# Editing a minibinder against dinitrogenase iron-molybdenum cofactor

The target is the protein known as dinitrogenase iron-molybdenum cofactor, or possibly one domain of it.

Target sequence: MRIAIPSKTAEGLFAEVEEHFGKARYFTFVDVNDVGELVAIDVEEVDFEGHAPGQIPSWIKSKGADVVLTGGMGHRAIDFFNSLGIKVITGVSGVIKDVVKNFVEGRLKEQAEPCKESKSHAHP

Starting binder sequence: QSREELIAEIKRLFRKLAKLVGRGPSRFRLDALNEENLRELIEMMEASLRRLERKRRRKKKKKKKKKQ

Predicted structure:
Amino acid sequence: MRIAIPSKTAEGLFAEVEEHFGKARYFTFVDVNDVGELVAIDVEEVDFEGHAPGQIPSWIKSKGADVVLTGGMGHRAIDFFNSLGIKVITGVSGVIKDVVKNFVEGRLKEQAEPCKESKSHAHP
Amino acid sequence: QSREELIAEIKRLFRKLAKLVGRGPSRFRLDALNEENLRELIEMMEASLRRLERKRRRKKKKKKKKKQ
Repeated sequence: MRIAIPSKTAEGLFAEVEEHFGKARYFTFVDVNDVGELVAIDVEEVDFEGHAPGQIPSWIKSKGADVVLTGGMGHRAIDFFNSLGIKVITGVSGVIKDVVKNFVEGRLKEQAEPCKESKSHAHP
Repeated sequence: QSREELIAEIKRLFRKLAKLVGRGPSRFRLDALNEENLRELIEMMEASLRRLERKRRRKKKKKKKKKQ
């Protein structure tokens, strides 16, 4: 399984999560096995600042990611990732090694909606 | 242990992990990591290697038994 995390620096597991998904300068890709053990770490610099919608999710799909762990993400971006078969977990912050550990140990809940949209009541 | 020795050890461990799981080695810059982070990464990778090697040997043993 490949986990994609927007990152503030190129420090891999020791980088902090970039809480503003669309402004990330780096993505850390962590490969874990079926029991959550570290297999590989790849760090990629991203130059998508001010680019077209969907460019970052499509690029992450092309890298083989199965899940994205991020601080926050808008509904349109979440829907786009889901349409590519990529799960999104929001409300994530801190150092990537801790975030990945929490994820593989089942302490992070899968969320379809951002935590910041508590007042959103859609009318059918 | 010098910083250079820590980086060399990490590169060696990445090559071993890649070989065990059949992928290319990890790609990220180690020059941004301090000594504490380098040592911690070594510990994490060594633990992962030990578990993967045990799992691989158990799988190999089962494969032999199944063929017999």

All structures and binding effects described here, however plausible, are computed predictions rather than measurements.

## 1. Ser26→Phe/Phe28→Leu/Arg51→Asn

Computed for Ser26→Phe/Phe28→Leu/Arg51→Asn: essentially unaltered binding to the target. In the binder's loop, Phe26 trades serine's hydrogen bond to the backbone of target Ile41 for contact with target Ala40. Leu28 only grazes target Glu11, Gly12, Ile41 and Val43, where phenylalanine sat snugly. In the binder's second helix, Asn51 replaces a salt bridge to target Glu37 with a hydrogen bond. The contacts do not explain why these losses cost so little. The starting design remains the parent, the best design so far and the base for the next edits.

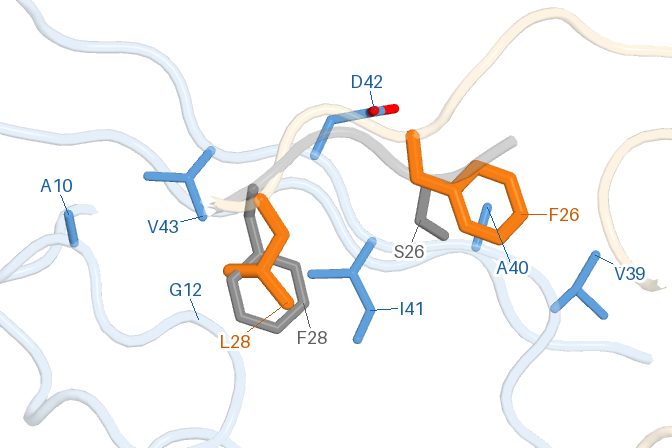
Phe28→Leu and Ser26→Phe near target Gly12, Ala40, Ile41 and Val43, with old side chains gray, new ones orange and target residues blue. Here and below, any dashes link polar atoms that lie close in one sampled model; only those that persist from model to model count as bonds in the text.

## 2. Arg29→Pro/Ala32→Val/Lys55→Arg

The Arg29→Pro/Ala32→Val/Lys55→Arg mutant is predicted to bind more strongly than the parent. Two loop positions that hardly reached the target now engage it: Pro29 rests on target Val43, and Val32 on target Glu11. Proline may also stiffen the loop. In the second helix, Arg55 keeps lysine's salt bridge to target Asp34, adds one to target Glu37 and touches target Val35. Any of the three edits could contribute, and all carry forward in the new parent.

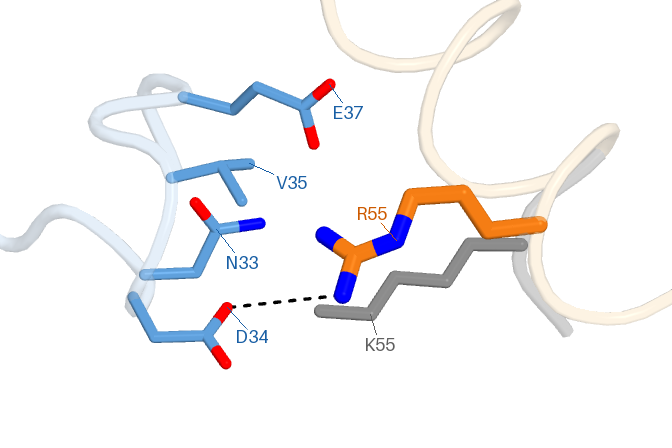
Lys55→Arg beside target Asp34, Val35 and Glu37.

## 3. Arg27→Tyr/Pro29→Lys/Leu52→Asn

Predicted affinity following Arg27→Tyr/Pro29→Lys/Leu52→Asn turns out lower. Tyr27 preserves the loop's hydrogen bonds to target Ile41, Asp42 and Val43, which come from the binder's backbone. Lys29 loses proline's contact with target Val43. Asn52, in the second helix, forms hydrogen bonds to target Asn33 and Glu37, residues that leucine only skimmed. Such bonds compete with water and may add little. The parent stays.

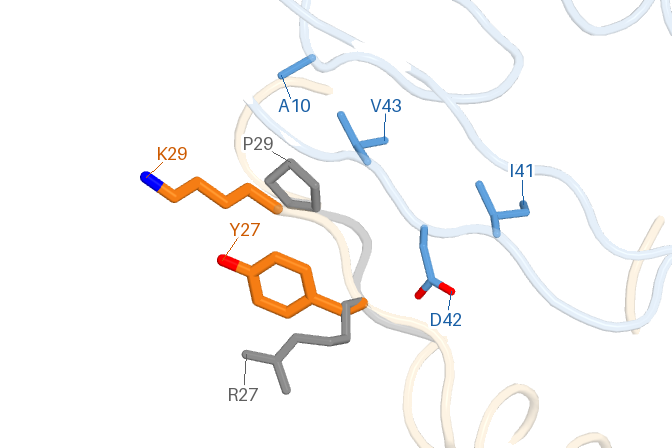
Arg27→Tyr and Pro29→Lys near target Ala10, Ile41, Asp42 and Val43.

## 4. Val21→Glu/Leu52→Phe/Arg55→Trp

Versus the parent, Val21→Glu/Leu52→Phe/Arg55→Trp is probably the weaker binder. Glu21, in the first helix, reaches target Asn33 but puts a charge against the hydrophobic target Val39, which valine matched. Neither new aromatic finds much to lie against: Phe52 brushes target Asn33, and Trp55 brushes target Val35 while giving up arginine's salt bridges. The edits are dropped.

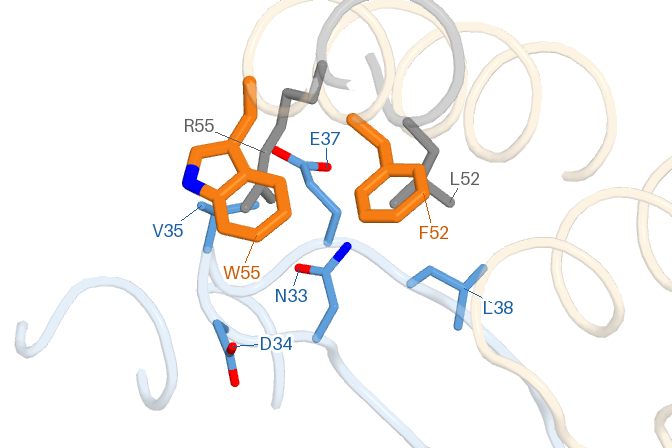
Arg55→Trp and Leu52→Phe beside target Asn33, Asp34, Val35, Glu37 and Leu38.

## 5. Pro29→Lys/Ser48→Val

Predicted affinity class for Pro29→Lys/Ser48→Val: about unaltered. Lys29 leaves target Val43 and finds no other lasting partner. In the second helix, Val48 exchanges serine's hydrogen bond to the backbone of target Leu38 for contact with target Glu37. Unless the edits offset each other, neither lost contact is essential, which suggests that Pro29→Lys alone does not account for mutant 3. The parent is kept.

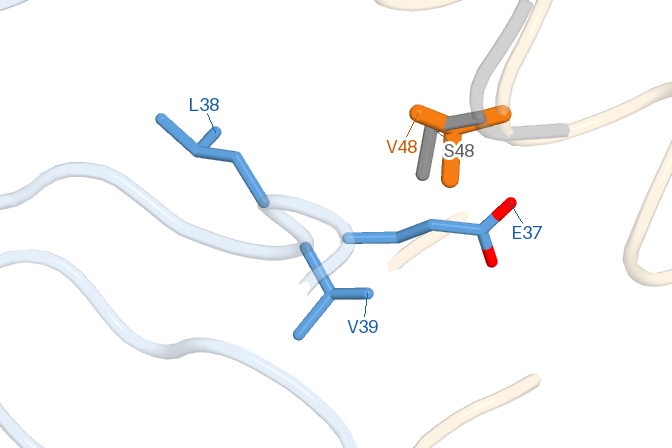
Ser48→Val beside target Glu37, Leu38 and Val39.

## 6. Phe28→Glu/Val32→Ala/Leu33→Phe

Phe28→Glu/Val32→Ala/Leu33→Phe greatly weakens predicted binding. Phe28 spans target Glu11, Gly12, Ile41 and Val43, whereas Glu28 holds only Ile41. A carboxylate is likely a poor fit between those hydrophobic side chains and an acidic neighbor. Ala32 largely withdraws from target Glu11, while Phe33 touches target Glu11 and Phe14 as leucine does. The blame cannot be divided among these loop edits, and none is kept.

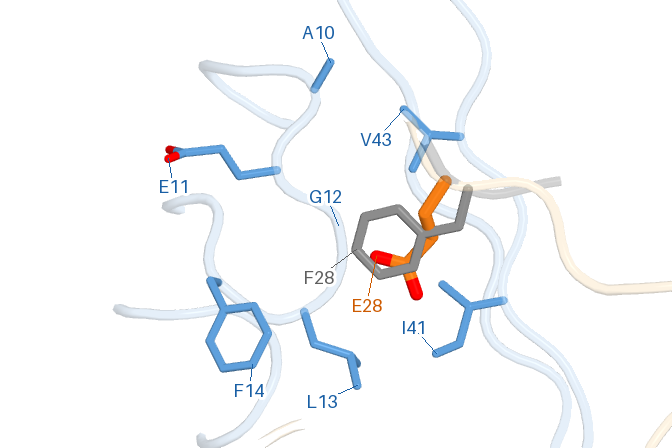
Phe28→Glu among target Glu11, Gly12, Ile41 and Val43.

## 7. Arg23→Ile/Leu33→Ile/Arg55→Gln

Computed for Arg23→Ile/Leu33→Ile/Arg55→Gln: weaker binding to the target. The binder's loop residue Arg23 forms salt bridges with target Asp31 and Asp42, despite the nearby positive charge of target Arg2. Isoleucine offers only contact with target Val39 in their place, a plausible source of the loss. Ile33 also keeps target Phe14 but releases target Glu11, and the neutral Gln55 cannot form arginine's salt bridges. The parent stands.

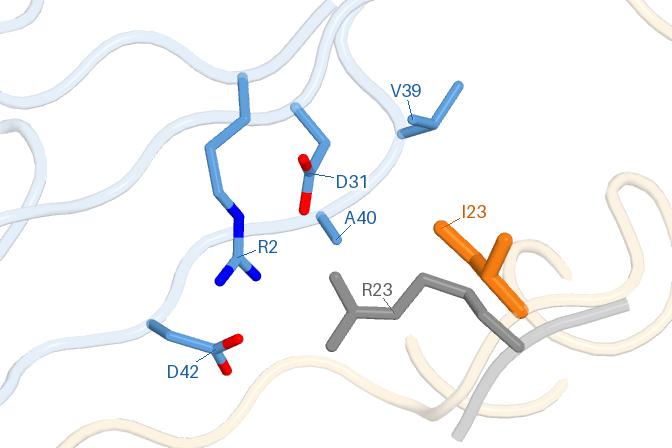
Arg23→Ile near target Arg2, Asp31, Val39 and Asp42.

## 8. Glu40→Val/Ser48→Tyr/Arg51→Thr

For Glu40→Val/Ser48→Tyr/Arg51→Thr, modelled binding is weaker than the parent's. All three edits lie in the second helix. Val40 still touches target Phe14 but loses glutamate's salt bridge to target Lys97. Tyr48 leans on target Leu38 instead of hydrogen bonding to its backbone, and Thr51 stays against target Glu37. The binder's Met44 also shifts from target Leu13 to Lys97. The lost charge pair and tyrosine's bulk are both possible causes. The mutant is set aside.

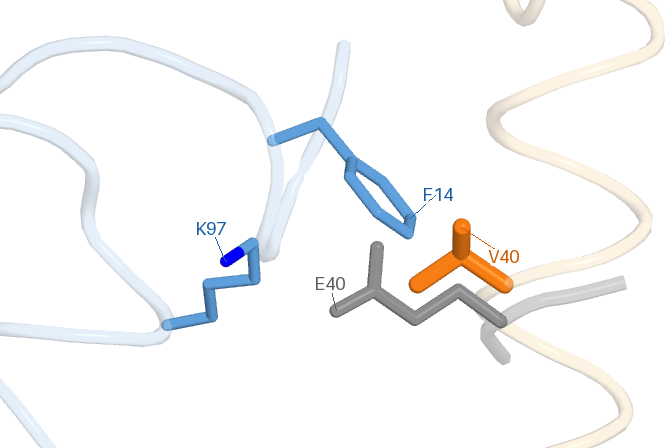
Glu40→Val beside target Phe14 and Lys97.

## 9. Phe28→Met/Leu33→Tyr/Ser48→Val

Affinity following Phe28→Met/Leu33→Tyr/Ser48→Val is predicted to be lower. Met28 retains target Ile41 and Val43 but not Glu11 or Gly12. Tyr33 keeps leucine's partners and adds a hydrogen bond to the backbone of target Glu11, while Val48 loses serine's bond to target Leu38. Since Val48 appeared tolerable in mutant 5, suspicion falls on one or both loop edits. The parent is unchanged.

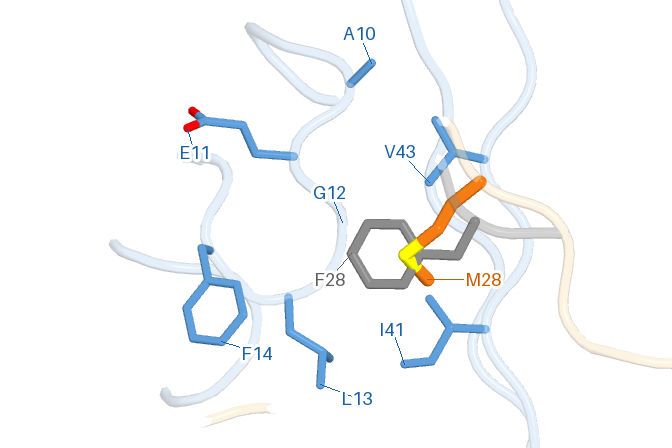
Phe28→Met among target Glu11, Gly12, Ile41 and Val43.

## 10. Met45→Phe/Ser48→Val

Against the parent, Met45→Phe/Ser48→Val is probably the stronger binder. Met45, in the second helix, has no lasting contact with the target, but the rigid ring of Phe45 settles against target Leu38 and Ile41. Val48 gives up serine's hydrogen bond and lightly touches target Glu37, Leu38 and Val39. The newly covered hydrophobic surface is a likely explanation, although Phe45 is not tested alone. Arg55 loses target Asp34 and Val35 along the way. This mutant becomes the parent.

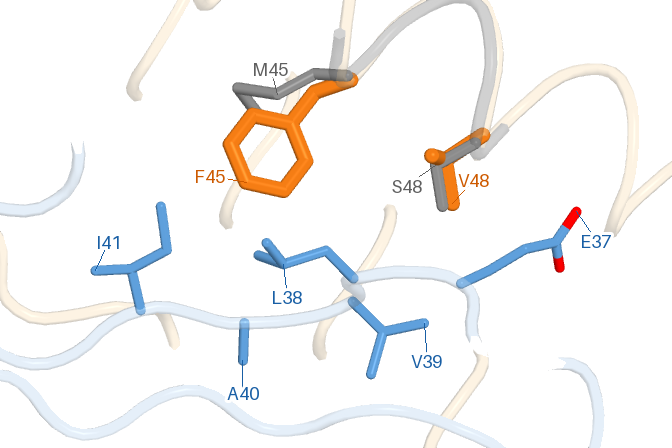
Ser48→Val and Met45→Phe beside target Glu37, Leu38, Val39 and Ile41.

## 11. Arg27→Val/Asn37→Val/Arg55→Asn

Predicted affinity class for Arg27→Val/Asn37→Val/Arg55→Asn: severely compromised. Val27 maintains the backbone hydrogen bonds to target Ile41, Asp42 and Val43, and Val37, in the second helix, touches target Phe14 as asparagine does. Asn55 loses the salt bridge to target Glu37. These modest changes do not explain so large a drop. Valine's low helix propensity or the removal of positive charge near an acidic surface might contribute. The edits are discarded.

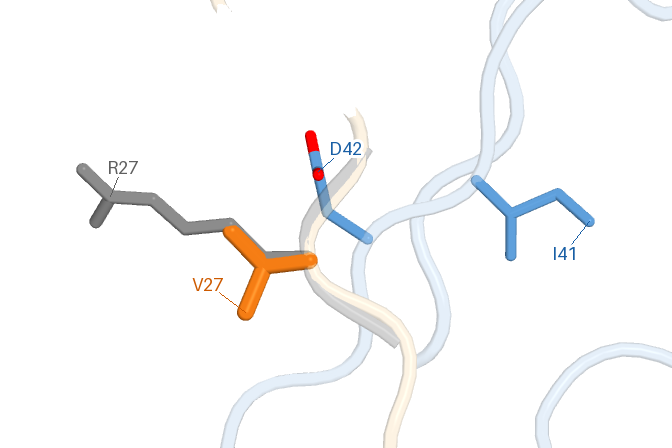
Arg27→Val beside target Ile41 and Asp42.

## 12. Phe45→Ile/Val48→Leu/Leu52→Ala

Phe45→Ile/Val48→Leu/Leu52→Ala is expected to weaken binding sharply. The shorter Ile45 no longer reaches target Leu38 and Ile41, and Ala52 loses leucine's faint contacts. Leu48 does meet target Leu38, evidently without compensating. Elsewhere, the binder's Arg23 loses its salt bridge to target Asp42, and its Met44 leaves target Leu13. The result suggests that position 45 needs reach and shape as well as hydrophobicity. The parent remains.

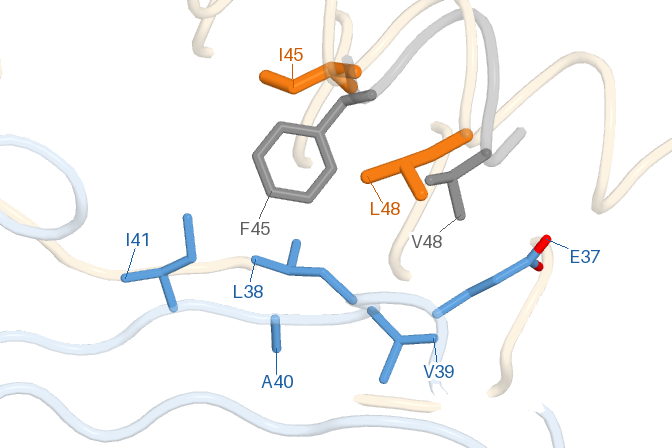
Val48→Leu and Phe45→Ile beside target Leu38, Val39 and Ile41.

## 13. Arg23→His/Pro29→Glu/Leu33→Ser

Computed for Arg23→His/Pro29→Glu/Leu33→Ser: much weaker binding to the target. This mutant cannot be placed reliably, so its contacts are unknown. In the parent, Arg23 pairs with target Asp31 and Asp42, Pro29 meets target Val43, and Leu33 covers target Glu11 and Phe14. A shorter, mostly neutral histidine, a charged glutamate and a small serine may undermine all three loop contacts at once. Nothing carries forward.

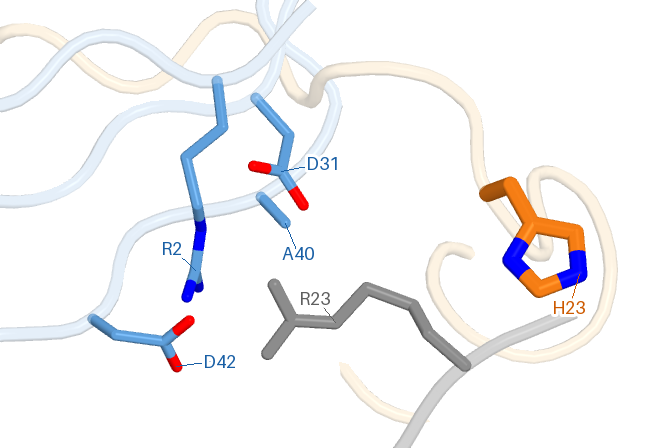
Arg23→His, overlaid on the parent's pose, near target Arg2, Asp31, Ala40 and Asp42.

## 14. Phe28→Met/Arg55→Glu/Lys59→Arg

For Phe28→Met/Arg55→Glu/Lys59→Arg, modelled binding is stronger than the parent's. The flexible Met28 keeps target Glu11, Ile41 and Val43, losing only Gly12. Glu55 gives up the salt bridge to target Glu37, and position 59, further along the second helix, stays clear of the target before and after.

The contacts do not explain the gain, though Glu55 and Arg59 are spaced suitably to stabilize the helix by pairing with each other. A salt bridge from position 55 to the target is apparently dispensable, so its loss is a doubtful explanation for earlier drops. All three edits enter the new parent.

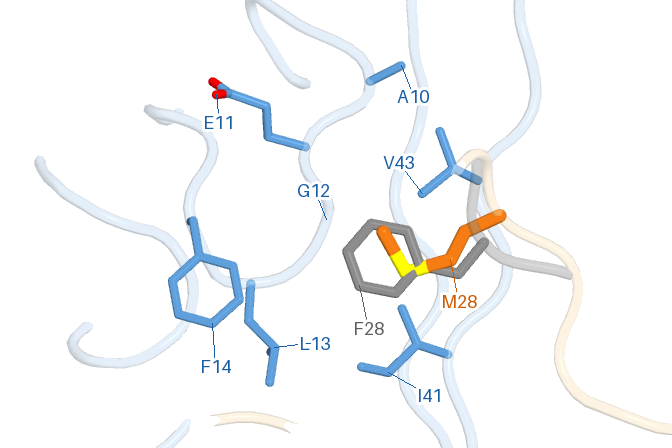
Phe28→Met among target Glu11, Gly12, Ile41 and Val43.

## 15. Glu4→Ala/Leu33→Tyr/Lys63→Ser

Predicted affinity following Glu4→Ala/Leu33→Tyr/Lys63→Ser turns out far lower. Positions 4 and 63, in the first and second helices, lie away from the interface. Tyr33 gains a hydrogen bond to the backbone of target Gly12 but loses leucine's contact with target Phe14, and the binder's Met28 parts from target Glu11. The larger ring may disturb how the loop sits. The parent is retained.

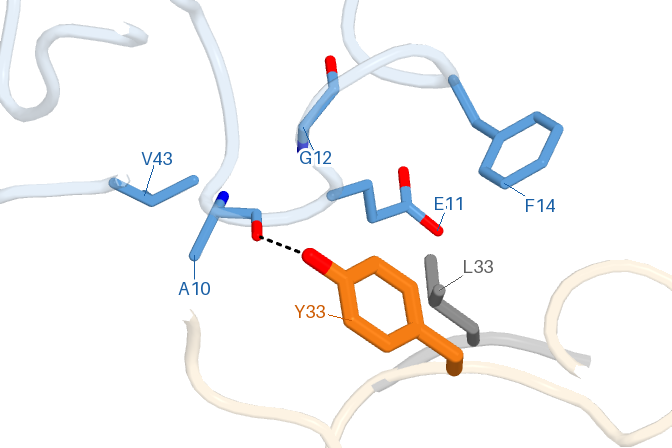
Leu33→Tyr near target Glu11, Gly12 and Phe14.

## 16. Arg23→Tyr/Asn37→Ile/Arg51→His

Versus the parent, Arg23→Tyr/Asn37→Ile/Arg51→His is probably a far weaker binder. Its position on the target is too uncertain to read contacts from. The edits remove the arginines that pair with target Asp31, Asp42 and Glu37, and replace the asparagine beside target Phe14. Neither tyrosine nor histidine offers arginine's dependable positive charge, which may explain the result. The mutant is dropped.

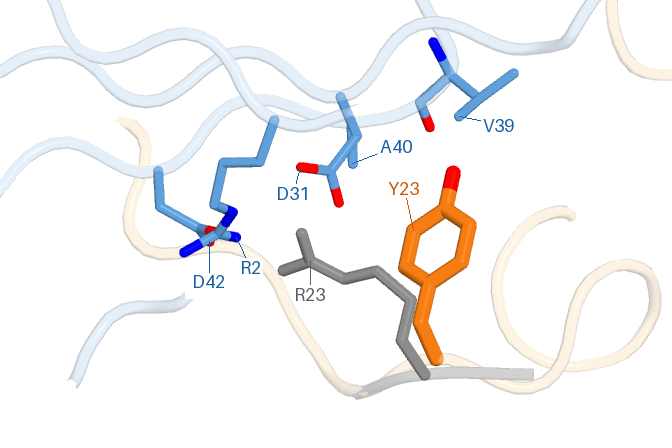
Arg23→Tyr, overlaid on the parent's pose, near target Arg2, Asp31, Ala40 and Asp42.

## 17. Arg23→Glu/Pro29→Val/Val32→Arg

Predicted affinity class for Arg23→Glu/Pro29→Val/Val32→Arg: compromised. Glu23 loses all of arginine's contacts, plausibly repelled by target Asp31 and Asp42, and finds no partner in target Arg2. Val29 adds a backbone hydrogen bond with target Ala10 but leaves target Val43. Arg32 only skims target Glu11, despite their opposite charges. The binder's Arg27 picks up a salt bridge to target Asp42, apparently too little to compensate. The parent stays.

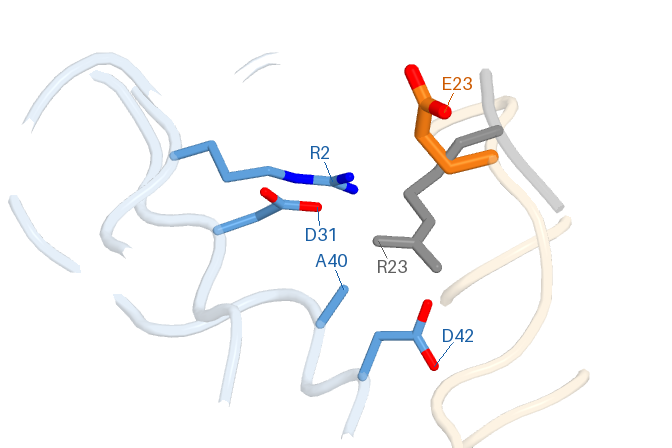
Arg23→Glu near target Arg2, Asp31, Ala40 and Asp42.

## 18. Leu33→Tyr/Lys63→Ser

Leu33→Tyr/Lys63→Ser greatly weakens predicted binding, so the drop in mutant 15 does not require Glu4→Ala. Here Tyr33 retains target Phe14 and hydrogen bonds to the backbone of target Glu11 and Gly12, yet the binder's Met28 again loses target Glu11. Since position 63 makes no lasting target contact, tyrosine is the likelier cause. Extra hydrogen bonds may not make up for a poorer fit. The edits are not kept.

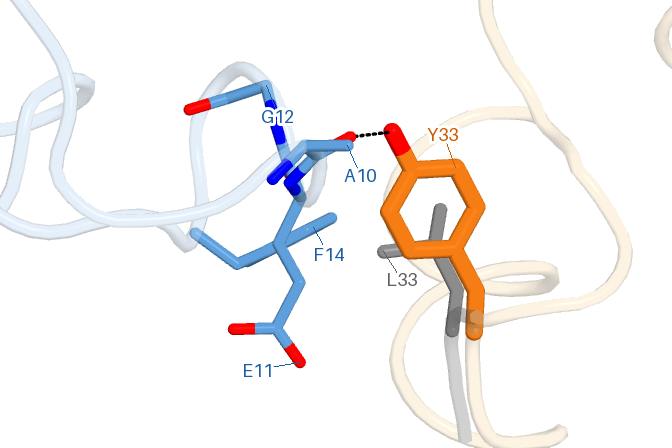
Leu33→Tyr beside target Ala10, Glu11, Gly12 and Phe14.

## What the predictions favor for this target

The best design overall is mutant 14, which carries Arg29→Pro/Ala32→Val, Met45→Phe/Ser48→Val and Phe28→Met/Lys55→Glu/Lys59→Arg relative to the start. It is predicted to bind far better than the starting design, with a confidently modelled interface.

Final binder sequence: QSREELIAEIKRLFRKLAKLVGRGPSRMPLDVLNEENLRELIEMFEAVLRRLERERRRRKKKKKKKKQ

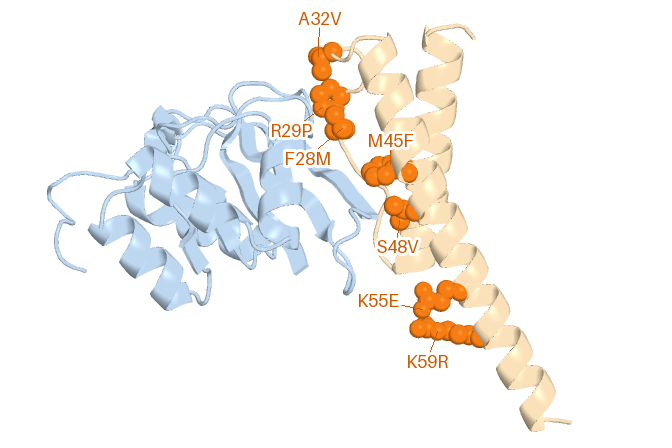
The final complex, with the target pale blue, the binder pale orange and side chains that differ from the start as orange spheres.

The predictions favor a binder loop that runs along the target's Ile41–Val43 strand, held by hydrogen bonds from Ser26 and the backbone of residue 27. Hydrophobic side chains surround it: methionine or phenylalanine at 28 against target Ile41 and Val43, with Pro29 and Val32 as compact neighbors and Val21 on target Val39. Leucine is preferred at 33, against target Glu11 and Phe14.

From the second helix, the models favor an aromatic at 45 that reaches target Leu38 and Ile41, with a small residue such as valine at 48. Binder Asn37, Glu40 and Leu41 gather around target Phe14, and Met44 covers target Leu13.

Among charged residues, Arg23 facing target Asp31 and Asp42 has the strongest support, since every mutant replacing it is predicted to bind more weakly, though each carries other edits too. Binder Glu40 pairs with target Lys97, and binder Arg51, which appears more replaceable, with target Glu37. Position 55 need not touch the target.

The predictions argue against losing Arg23, placing an acid at 28, shrinking Phe45 or replacing Leu33, particularly with tyrosine, even when the replacement adds hydrogen bonds.